A surface rich in prolines, aliphatic side chains and aromatic rings poses a particular problem: a partner must match its nonpolar shape without stranding the polar groups scattered across it. Such a site, formed by strands, helices and loops, lay on a Nudix hydrolase domain-containing protein from Chloroflexota. Every structure and binding effect described here was predicted by computation, not measured.

Target: MPQRDIRYQAAIVRDHHVLLVKVYDRTNGHQFWIFPGGGREPDEDAEACVRREVHEETSLTVIVERLLWVTPDIPEGGYTWLHTYLCRVVTGEARPGSDPDDAHDELATIRDVAWFDLRDPAQWNPELAAAKATPPLLHQLRSLLGYAS

The starting binder was a 75-residue helical miniprotein: MKSEAYKKAERRLREILRKYPDDKNAKIFAKMLLQYLDTLDEIEDEEDKEYFLEQIQSIIEKFENGDLDVDEFLQ

A model of the two together, with the target as the first chain:
């Protein structure tokens, strides 16, 4: 499978919570929580990509506020780099994107969305806590926003 | 405790800041990677730390060789 270079993803923060999506990877049967996001389309800039991917995956309309980090993806990941943007909700309620053509998607589908409390990592579900890629970025976010002291 | 590879990456990134004071995107590139370097010590698995450090060294080398389109990378 072709590996994409950059994943453009959103740290959507509301009311002390960050939104994550749960992805089911059909190539290996694994499920994991990750920031909503994906690869850029031709002629699409990074912020448009983030807004589009967020809307597709979570049904939210967001404003992209700024780039927070550029970090390497894990070796098992589908990208080389992760670019994470701070986002704010404009409208909508978070729910998994509906895709009636999921039978055509051989790689991954969105199975769930959930808000995770940045104030209390001990309450994060075990599946998130055991993930390799996302928790370090969540701890960076907590530090940046003043939740880690 | 910072490894020699970590210290070298840090020096190379700070050199980018010094060498390109008027290049907005080169500065953003270097500052973002320096910020990420600061968080590597929180990664418990040494093999994972070495992997991430290797990726940082690789992209620094691309920048230094003129092989990285920084505007596209940061877009």
């Amino acid at each position: 499978m072709p590996q994409r270079d950059i994943r453009y993803q959103a740290a959507i923060v509301r009311d002390h919570h960050v939104l994550l999506v749960k992805v089911y990877d059909r190539t290996n049967g694994h499920q994991f929580w990750i920031f909503p996001g994906g690869g850029r389309e031709p002629d699409e800039d990074a912020e448009a990509c983030v807004r589009r991917e967020v809307h597709e995956e979570t049904s939210l309309t967001v404003i992209v506020e700024r780039l927070l980090w550029v970090t390497p993806d894990i070796p098992e990941g589908g990208y080389t780099w992760l670019h994470t943007y701070l986002c704010r909700v404009v409208t909508g309620e978070a729910r998994p994107g509906s895709d009636p053509d999921d039978a055509h998607d051989e790689l991954a589908t969105i199975r769930d969305v959930a808000w995770f409390d940045l104030r209390d990592p001990a309450q994060w579900n075990p599946e998130l806590a055991a993930a390799k890629a996302t928790p370090p970025l969540l701890h960076q976010l907590r530090s940046l926003l003043g939740y880690a002291s | 405790m910072k490894s020699e590879a970590y210290k070298k990456a840090e020096r190379r990134l700070r050199e980018i800041l010094r060498k390109y004071p008027d290049d907005k995107n080169a500065k953003i590139f270097a500052k973002m990677l320096l910020q990420y370097l600061d968080t590597l010590d929180e990664i418990e698995d040494e093999e994972d730390k070495e992997y991430f450090l290797e990726q940082i060294q690789s992209i620094i080398e691309k920048f230094e060789n003129g092989d990285l389109d920084v505007d596209e990378f940061l877009q």

Each mutant was made from, and compared with, the best design up to that point, called the template. All mutations were in the binder.

## Mutant 1: D48I

D48I was worth a look because it impaired predicted binding. The aspartate, in helix 3, had formed a salt bridge with the target's K132, which isoleucine could not replace. The mutant could not be placed reliably on the target, so this explanation remained tentative.

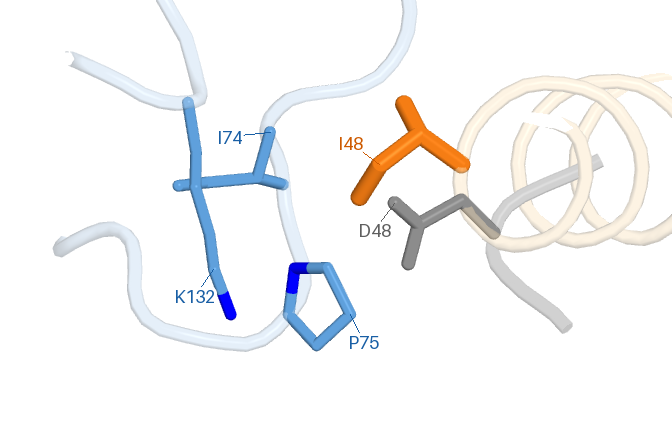
D48I near the target's I74, P75 and K132, with the old side chain gray, the new one orange and target residues blue. The close-ups each come from a single predicted structure, whose polar contacts are dashed; the description keeps to bonds found in a majority of the models.

## Mutant 2: F73I

For F73I, the model expected binding to fall. The phenylalanine, in helix 4, had rested against the target's W81 and H83. Losing an aromatic partner for those rings may have mattered, but the mutant's position was again uncertain.

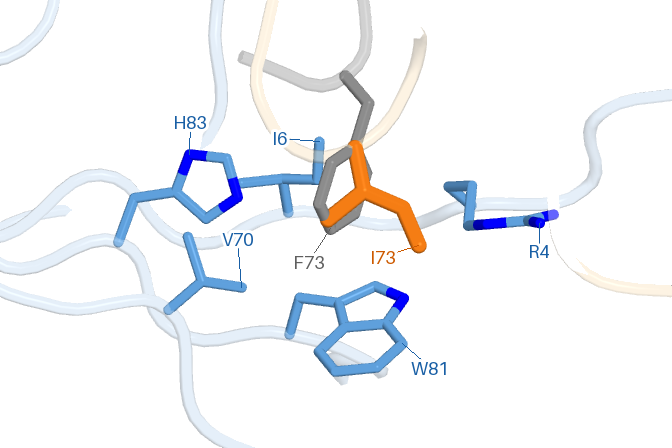
F73I with the target's V70, W81 and H83.

## Mutant 3: T39N and F52L

The binder was modified through T39N and F52L, and its predicted affinity rose. In helix 2, asparagine kept threonine's contact with the target's Q140. In helix 3, leucine retained the target's P72 but gave up I74. These contacts did not explain the gain, and neither mutation could be credited alone. This mutant became the template.

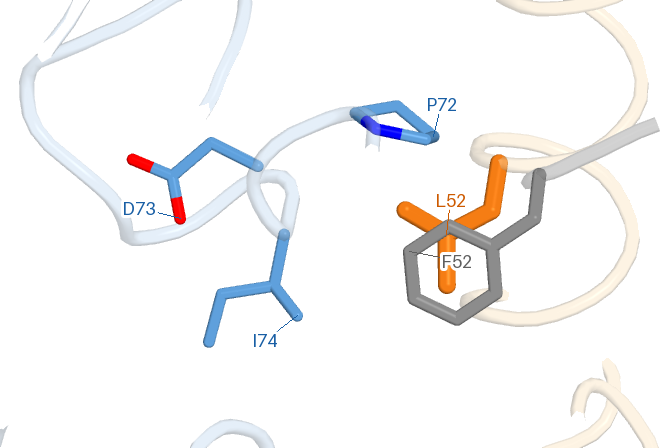
F52L beside the target's P72, D73 and I74.

## Mutant 4: F73I

In the calculations, F73I on the new template appeared to compromise binding. Phenylalanine had touched the target's I6, V70, W81 and H83, with a backbone hydrogen bond to H83. Isoleucine kept only V70, and the binder shifted, suggesting that the ring helped seat helix 4.

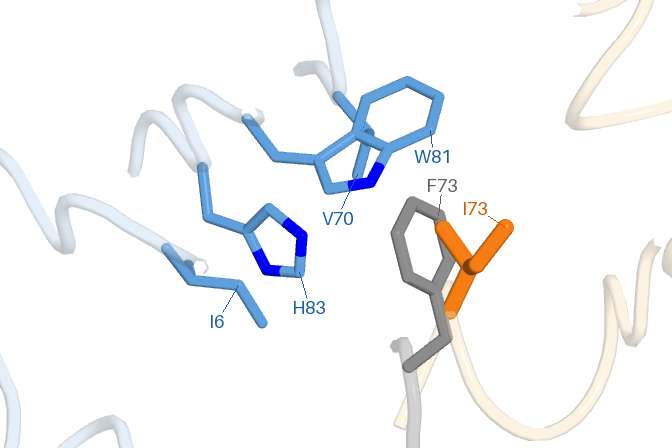
F73I among the target's I6, V70, W81 and H83.

## Mutant 5: E42Y

For predicted binding, E42Y was highly beneficial. Glutamate, in helix 2, had touched only the target's P136. Tyrosine lay against P135, P136 and H139 and hydrogen-bonded to the histidine. An aromatic face probably suited the proline rings better than a carboxylate did. Elsewhere, the binder's Q35 gained a hydrogen bond to the target's W69. E42Y was carried forward.

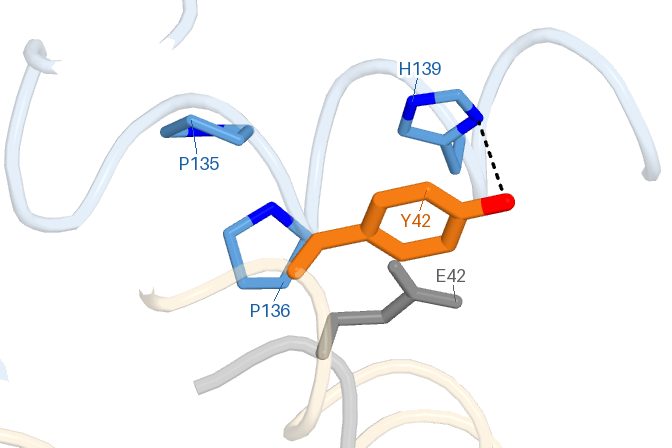
E42Y with the target's P135, P136 and H139.

## Mutant 6: F73Y

F73Y deserved attention because it weakened modelled binding. Phenylalanine had met the target's V70 and W81, whereas tyrosine met only V70. Aromaticity alone was evidently insufficient, and the added hydroxyl may have been hard to accommodate.

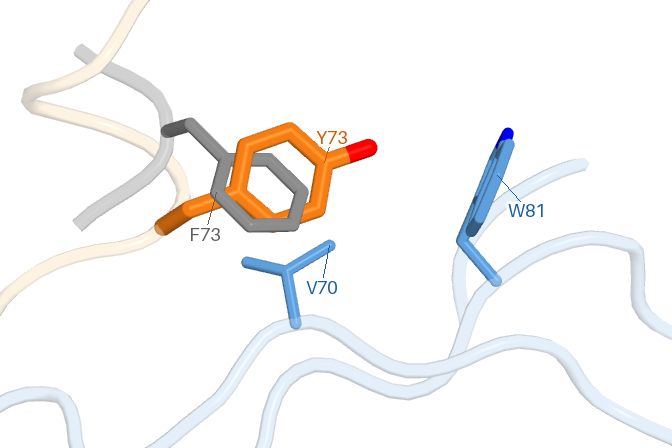
F73Y near the target's V70 and W81, with the old binder laid onto the new pose.

## Mutant 7: I43L and L68F

For I43L with L68F, the model expected binding to fall sharply. Both lay in binder loops. Isoleucine had spanned the target's A133 and P136, but leucine reached only P136. Position 68 made no lasting target contact in either form, so any effect there was presumably indirect. The loss could not be apportioned.

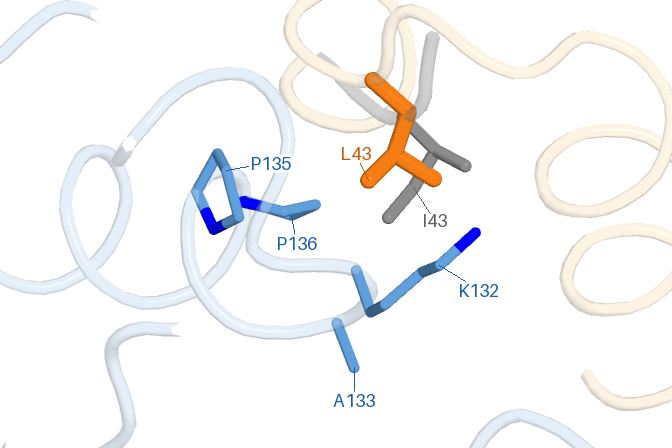
I43L beside the target's A133 and P136.

## Mutant 8: D48I

The current template was modified through D48I, and its predicted affinity fell. Here aspartate touched the target's I74 and had no salt bridge to lose. Isoleucine touched both I74 and K132, so the local contacts did not account for the decline.

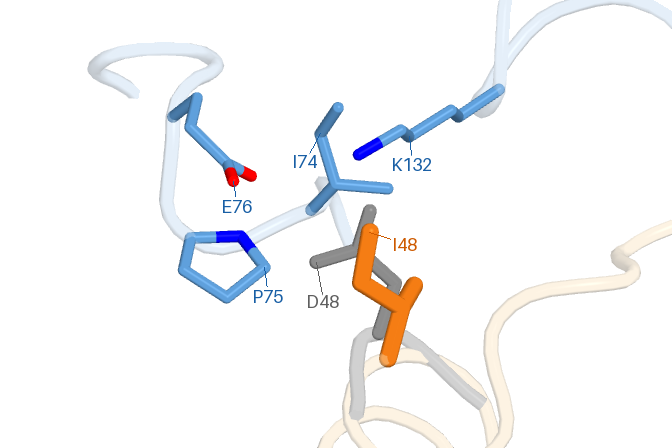
D48I with the target's I74, E76 and K132.

## Mutant 9: Q35E

By computation, Q35E appeared to boost binding. Like glutamine, glutamate at this helix 2 position hydrogen-bonded to the target's W69 and lay against Q140. A carboxylate may have accepted the indole's hydrogen bond more strongly than an amide did. Q35E joined the template.

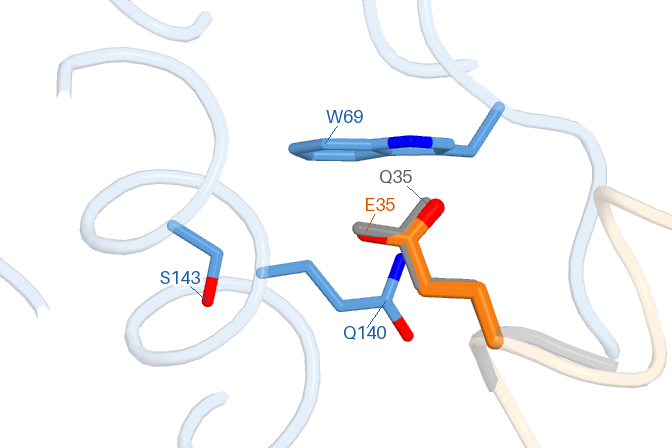
Q35E with the target's W69, Q140 and S143.

## Mutant 10: E44Q

As far as predicted binding went, E44Q was neutral. This loop residue exchanged contact with the target's A129 for contact with A130. Neither alanine offered a charge to pair with, which probably made acid and amide equivalent. The template was unchanged.

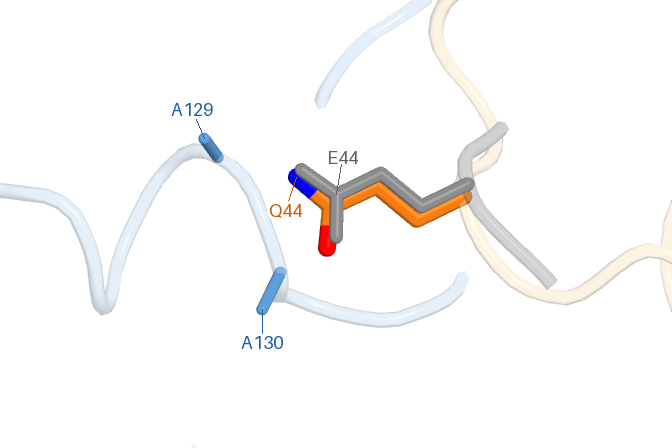
E44Q near the target's A129 and A130.

## Mutant 11: L68F and F73I

L68F with F73I merited a look because it severely impaired predicted binding. The new phenylalanine at 68 only grazed the target's V70, while isoleucine at 73 kept V70 but traded W81 for L67. The binder's E35 also lost its bond to the target's W69. F73I had been unfavorable alone, but L68F's share was unknown.

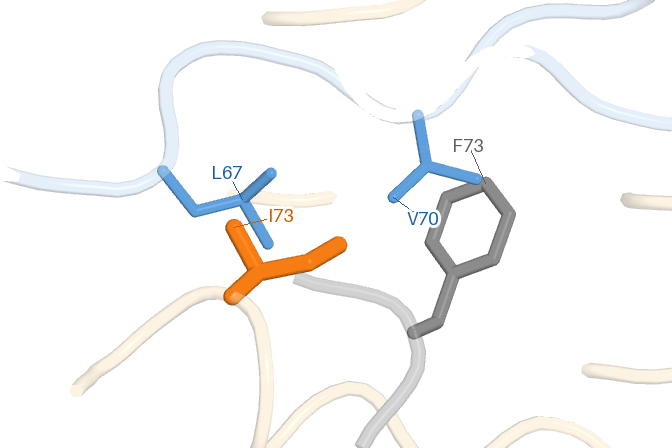
F73I near the target's L67 and V70, with the old binder laid onto the new pose.

## Mutant 12: L33Q

For L33Q, the model expected binding to hold. Leucine, in helix 2, had only brushed the target's V70, whereas glutamine hydrogen-bonded to that residue's backbone. The bond may have merely repaid the cost of taking an amide out of water. The mutation was not kept.

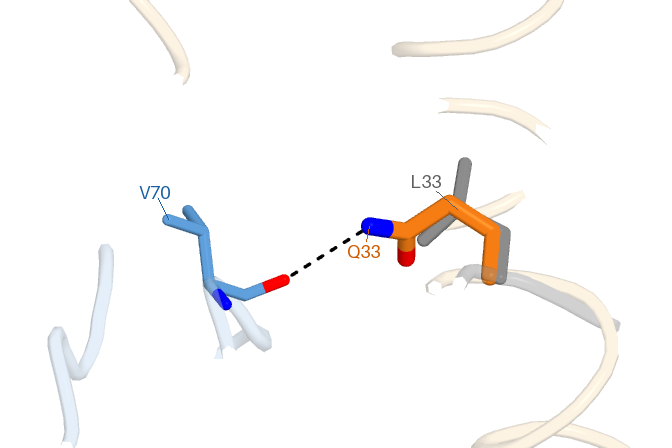
L33Q beside the target's V70.

## Mutant 13: E35Y

The binder was modified through E35Y, and its computed affinity fell. Tyrosine touched the target's W69, Q140 and S143 and hydrogen-bonded to the backbone at Q140 and L144, but it lacked glutamate's bond to W69. That interaction seemed to be worth more than the broader contact.

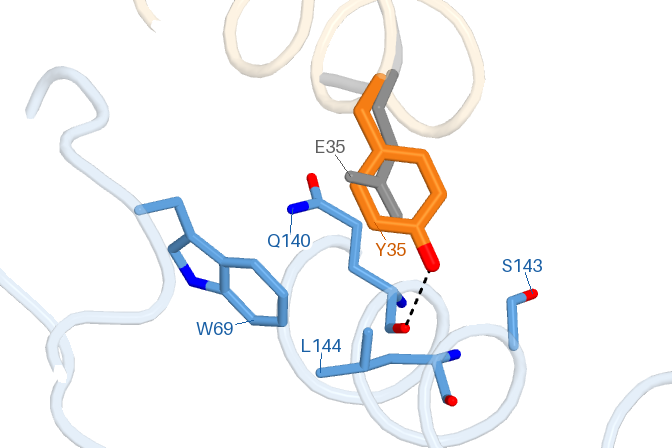
E35Y among the target's W69, Q140, S143 and L144.

## Mutant 14: E35S and Q75F

In the model, E35S with Q75F appeared to compromise binding greatly. The short serine hydrogen-bonded to the target's Q140 instead of W69. At the binder's C-terminus, glutamine's backbone hydrogen bonds with the target's H83 and Y85 gave way to a glancing contact between phenylalanine and L67. Either loss could have contributed.

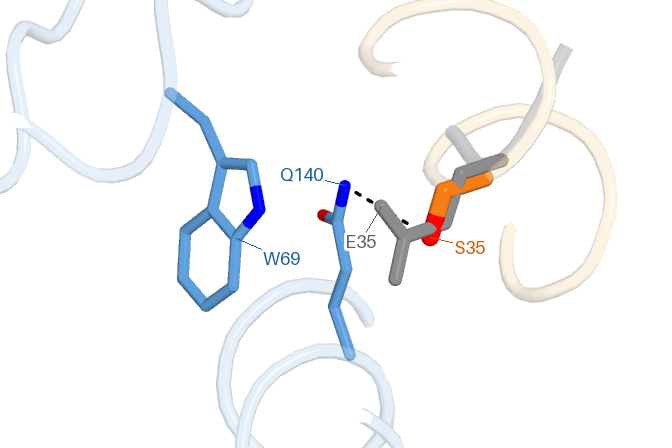
E35S with the target's W69 and Q140.

## Mutant 15: Y42G

For predicted binding, Y42G was highly detrimental. Tyrosine had covered the target's P135, P136 and H139, whereas glycine scarcely reached P136. The result supported the ring's role as an anchor, although glycine may also have loosened the helix.

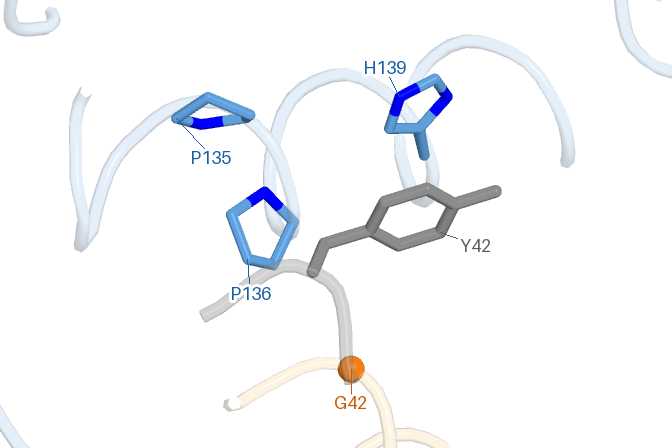
Y42G with the target's P135, P136 and H139.

## Mutant 16: D48Q

D48Q was of interest because it reduced predicted binding. Glutamine touched the target's I74 just as aspartate had, leaving no contact change to blame. Since isoleucine had also fared worse, the charge may have mattered, perhaps by stabilizing the start of helix 3.

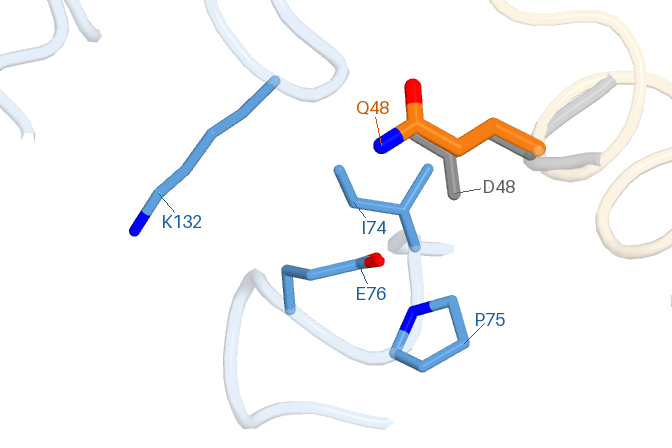
D48Q near the target's I74, E76 and K132.

## Mutant 17: L52A

For L52A, the model expected binding to fall. In this template leucine lay along the target's P72, D73 and I74, while alanine reached only P72. A methyl group was probably too small to cover that stretch.

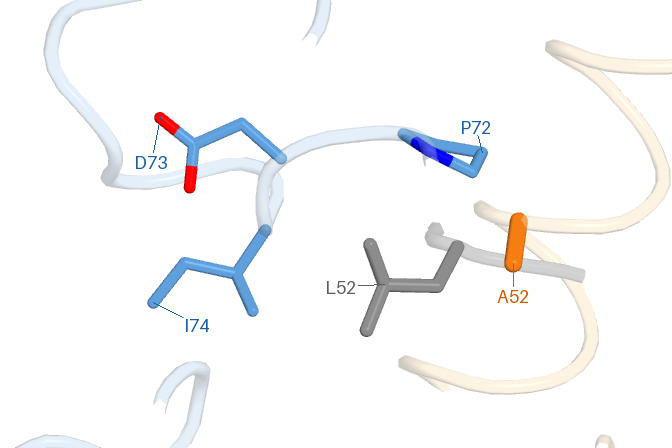
L52A beside the target's P72, D73 and I74.

## Mutant 18: N39D

The binder was modified through N39D, and its predicted affinity dropped steeply. Asparagine had touched the target's P136 and Q140, but aspartate kept only Q140, and the binder's E35 lost its bond to the target's W69. The new charge may have been costly to bury, or may have repelled E35 one helical turn away.

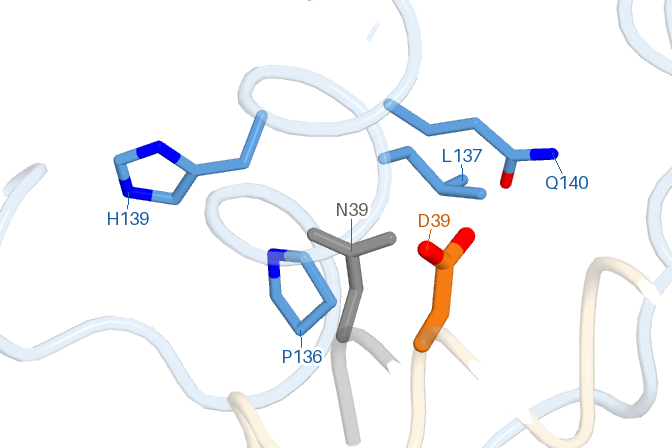
N39D with the target's P136, H139 and Q140.

## Mutant 19: M32R

In the calculations, M32R appeared to compromise binding severely. Methionine, in helix 2, had lain against the target's W69 and V70. Arginine left both, making a backbone hydrogen bond with Q140 instead, and the bond from the binder's E35 to W69 disappeared. A charged group probably suited this nonpolar patch poorly.

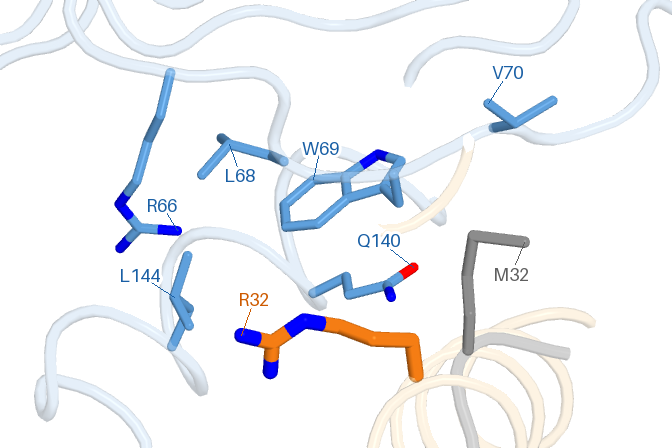
M32R near the target's W69, V70 and Q140.

## The final design and the site's preferences

The best design was mutant 9, which carried Q35E, T39N, E42Y and F52L. It was predicted to bind far better than the starting binder, with a confidently modelled interface.

Final sequence: MKSEAYKKAERRLREILRKYPDDKNAKIFAKMLLEYLDNLDYIEDEEDKEYLLEQIQSIIEKFENGDLDVDEFLQ

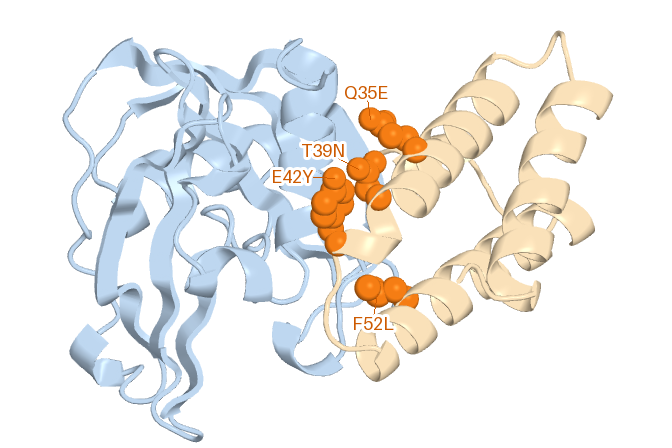
The whole final complex, with the target pale blue, the binder pale orange and side chains that differ from the start as orange spheres.

The predictions favored an interface carried largely by binder helix 2. They called for tyrosine at 42 over the target's P135, P136 and H139, and for nonpolar methionine at 32 against W69 and V70. Between these, they preferred glutamate at 35, hydrogen-bonded to the target's W69, and neutral asparagine at 39 beside P136 and Q140.

Beyond that helix, they favored a side chain of leucine's reach at 52 along the target's P72 to I74, phenylalanine at 73 against V70 and W81, and aspartate at 48, for reasons less clear. Binder positions 33 and 44 tolerated glutamine.

The changes to avoid were arginine at 32, aspartate at 39, tyrosine at 35, truncation at 42 or 52, and isoleucine or tyrosine at 73. I43L, L68F, E35S and Q75F were disfavored too, but were seen only within double mutants. Additional contacts alone did not ensure better predicted binding.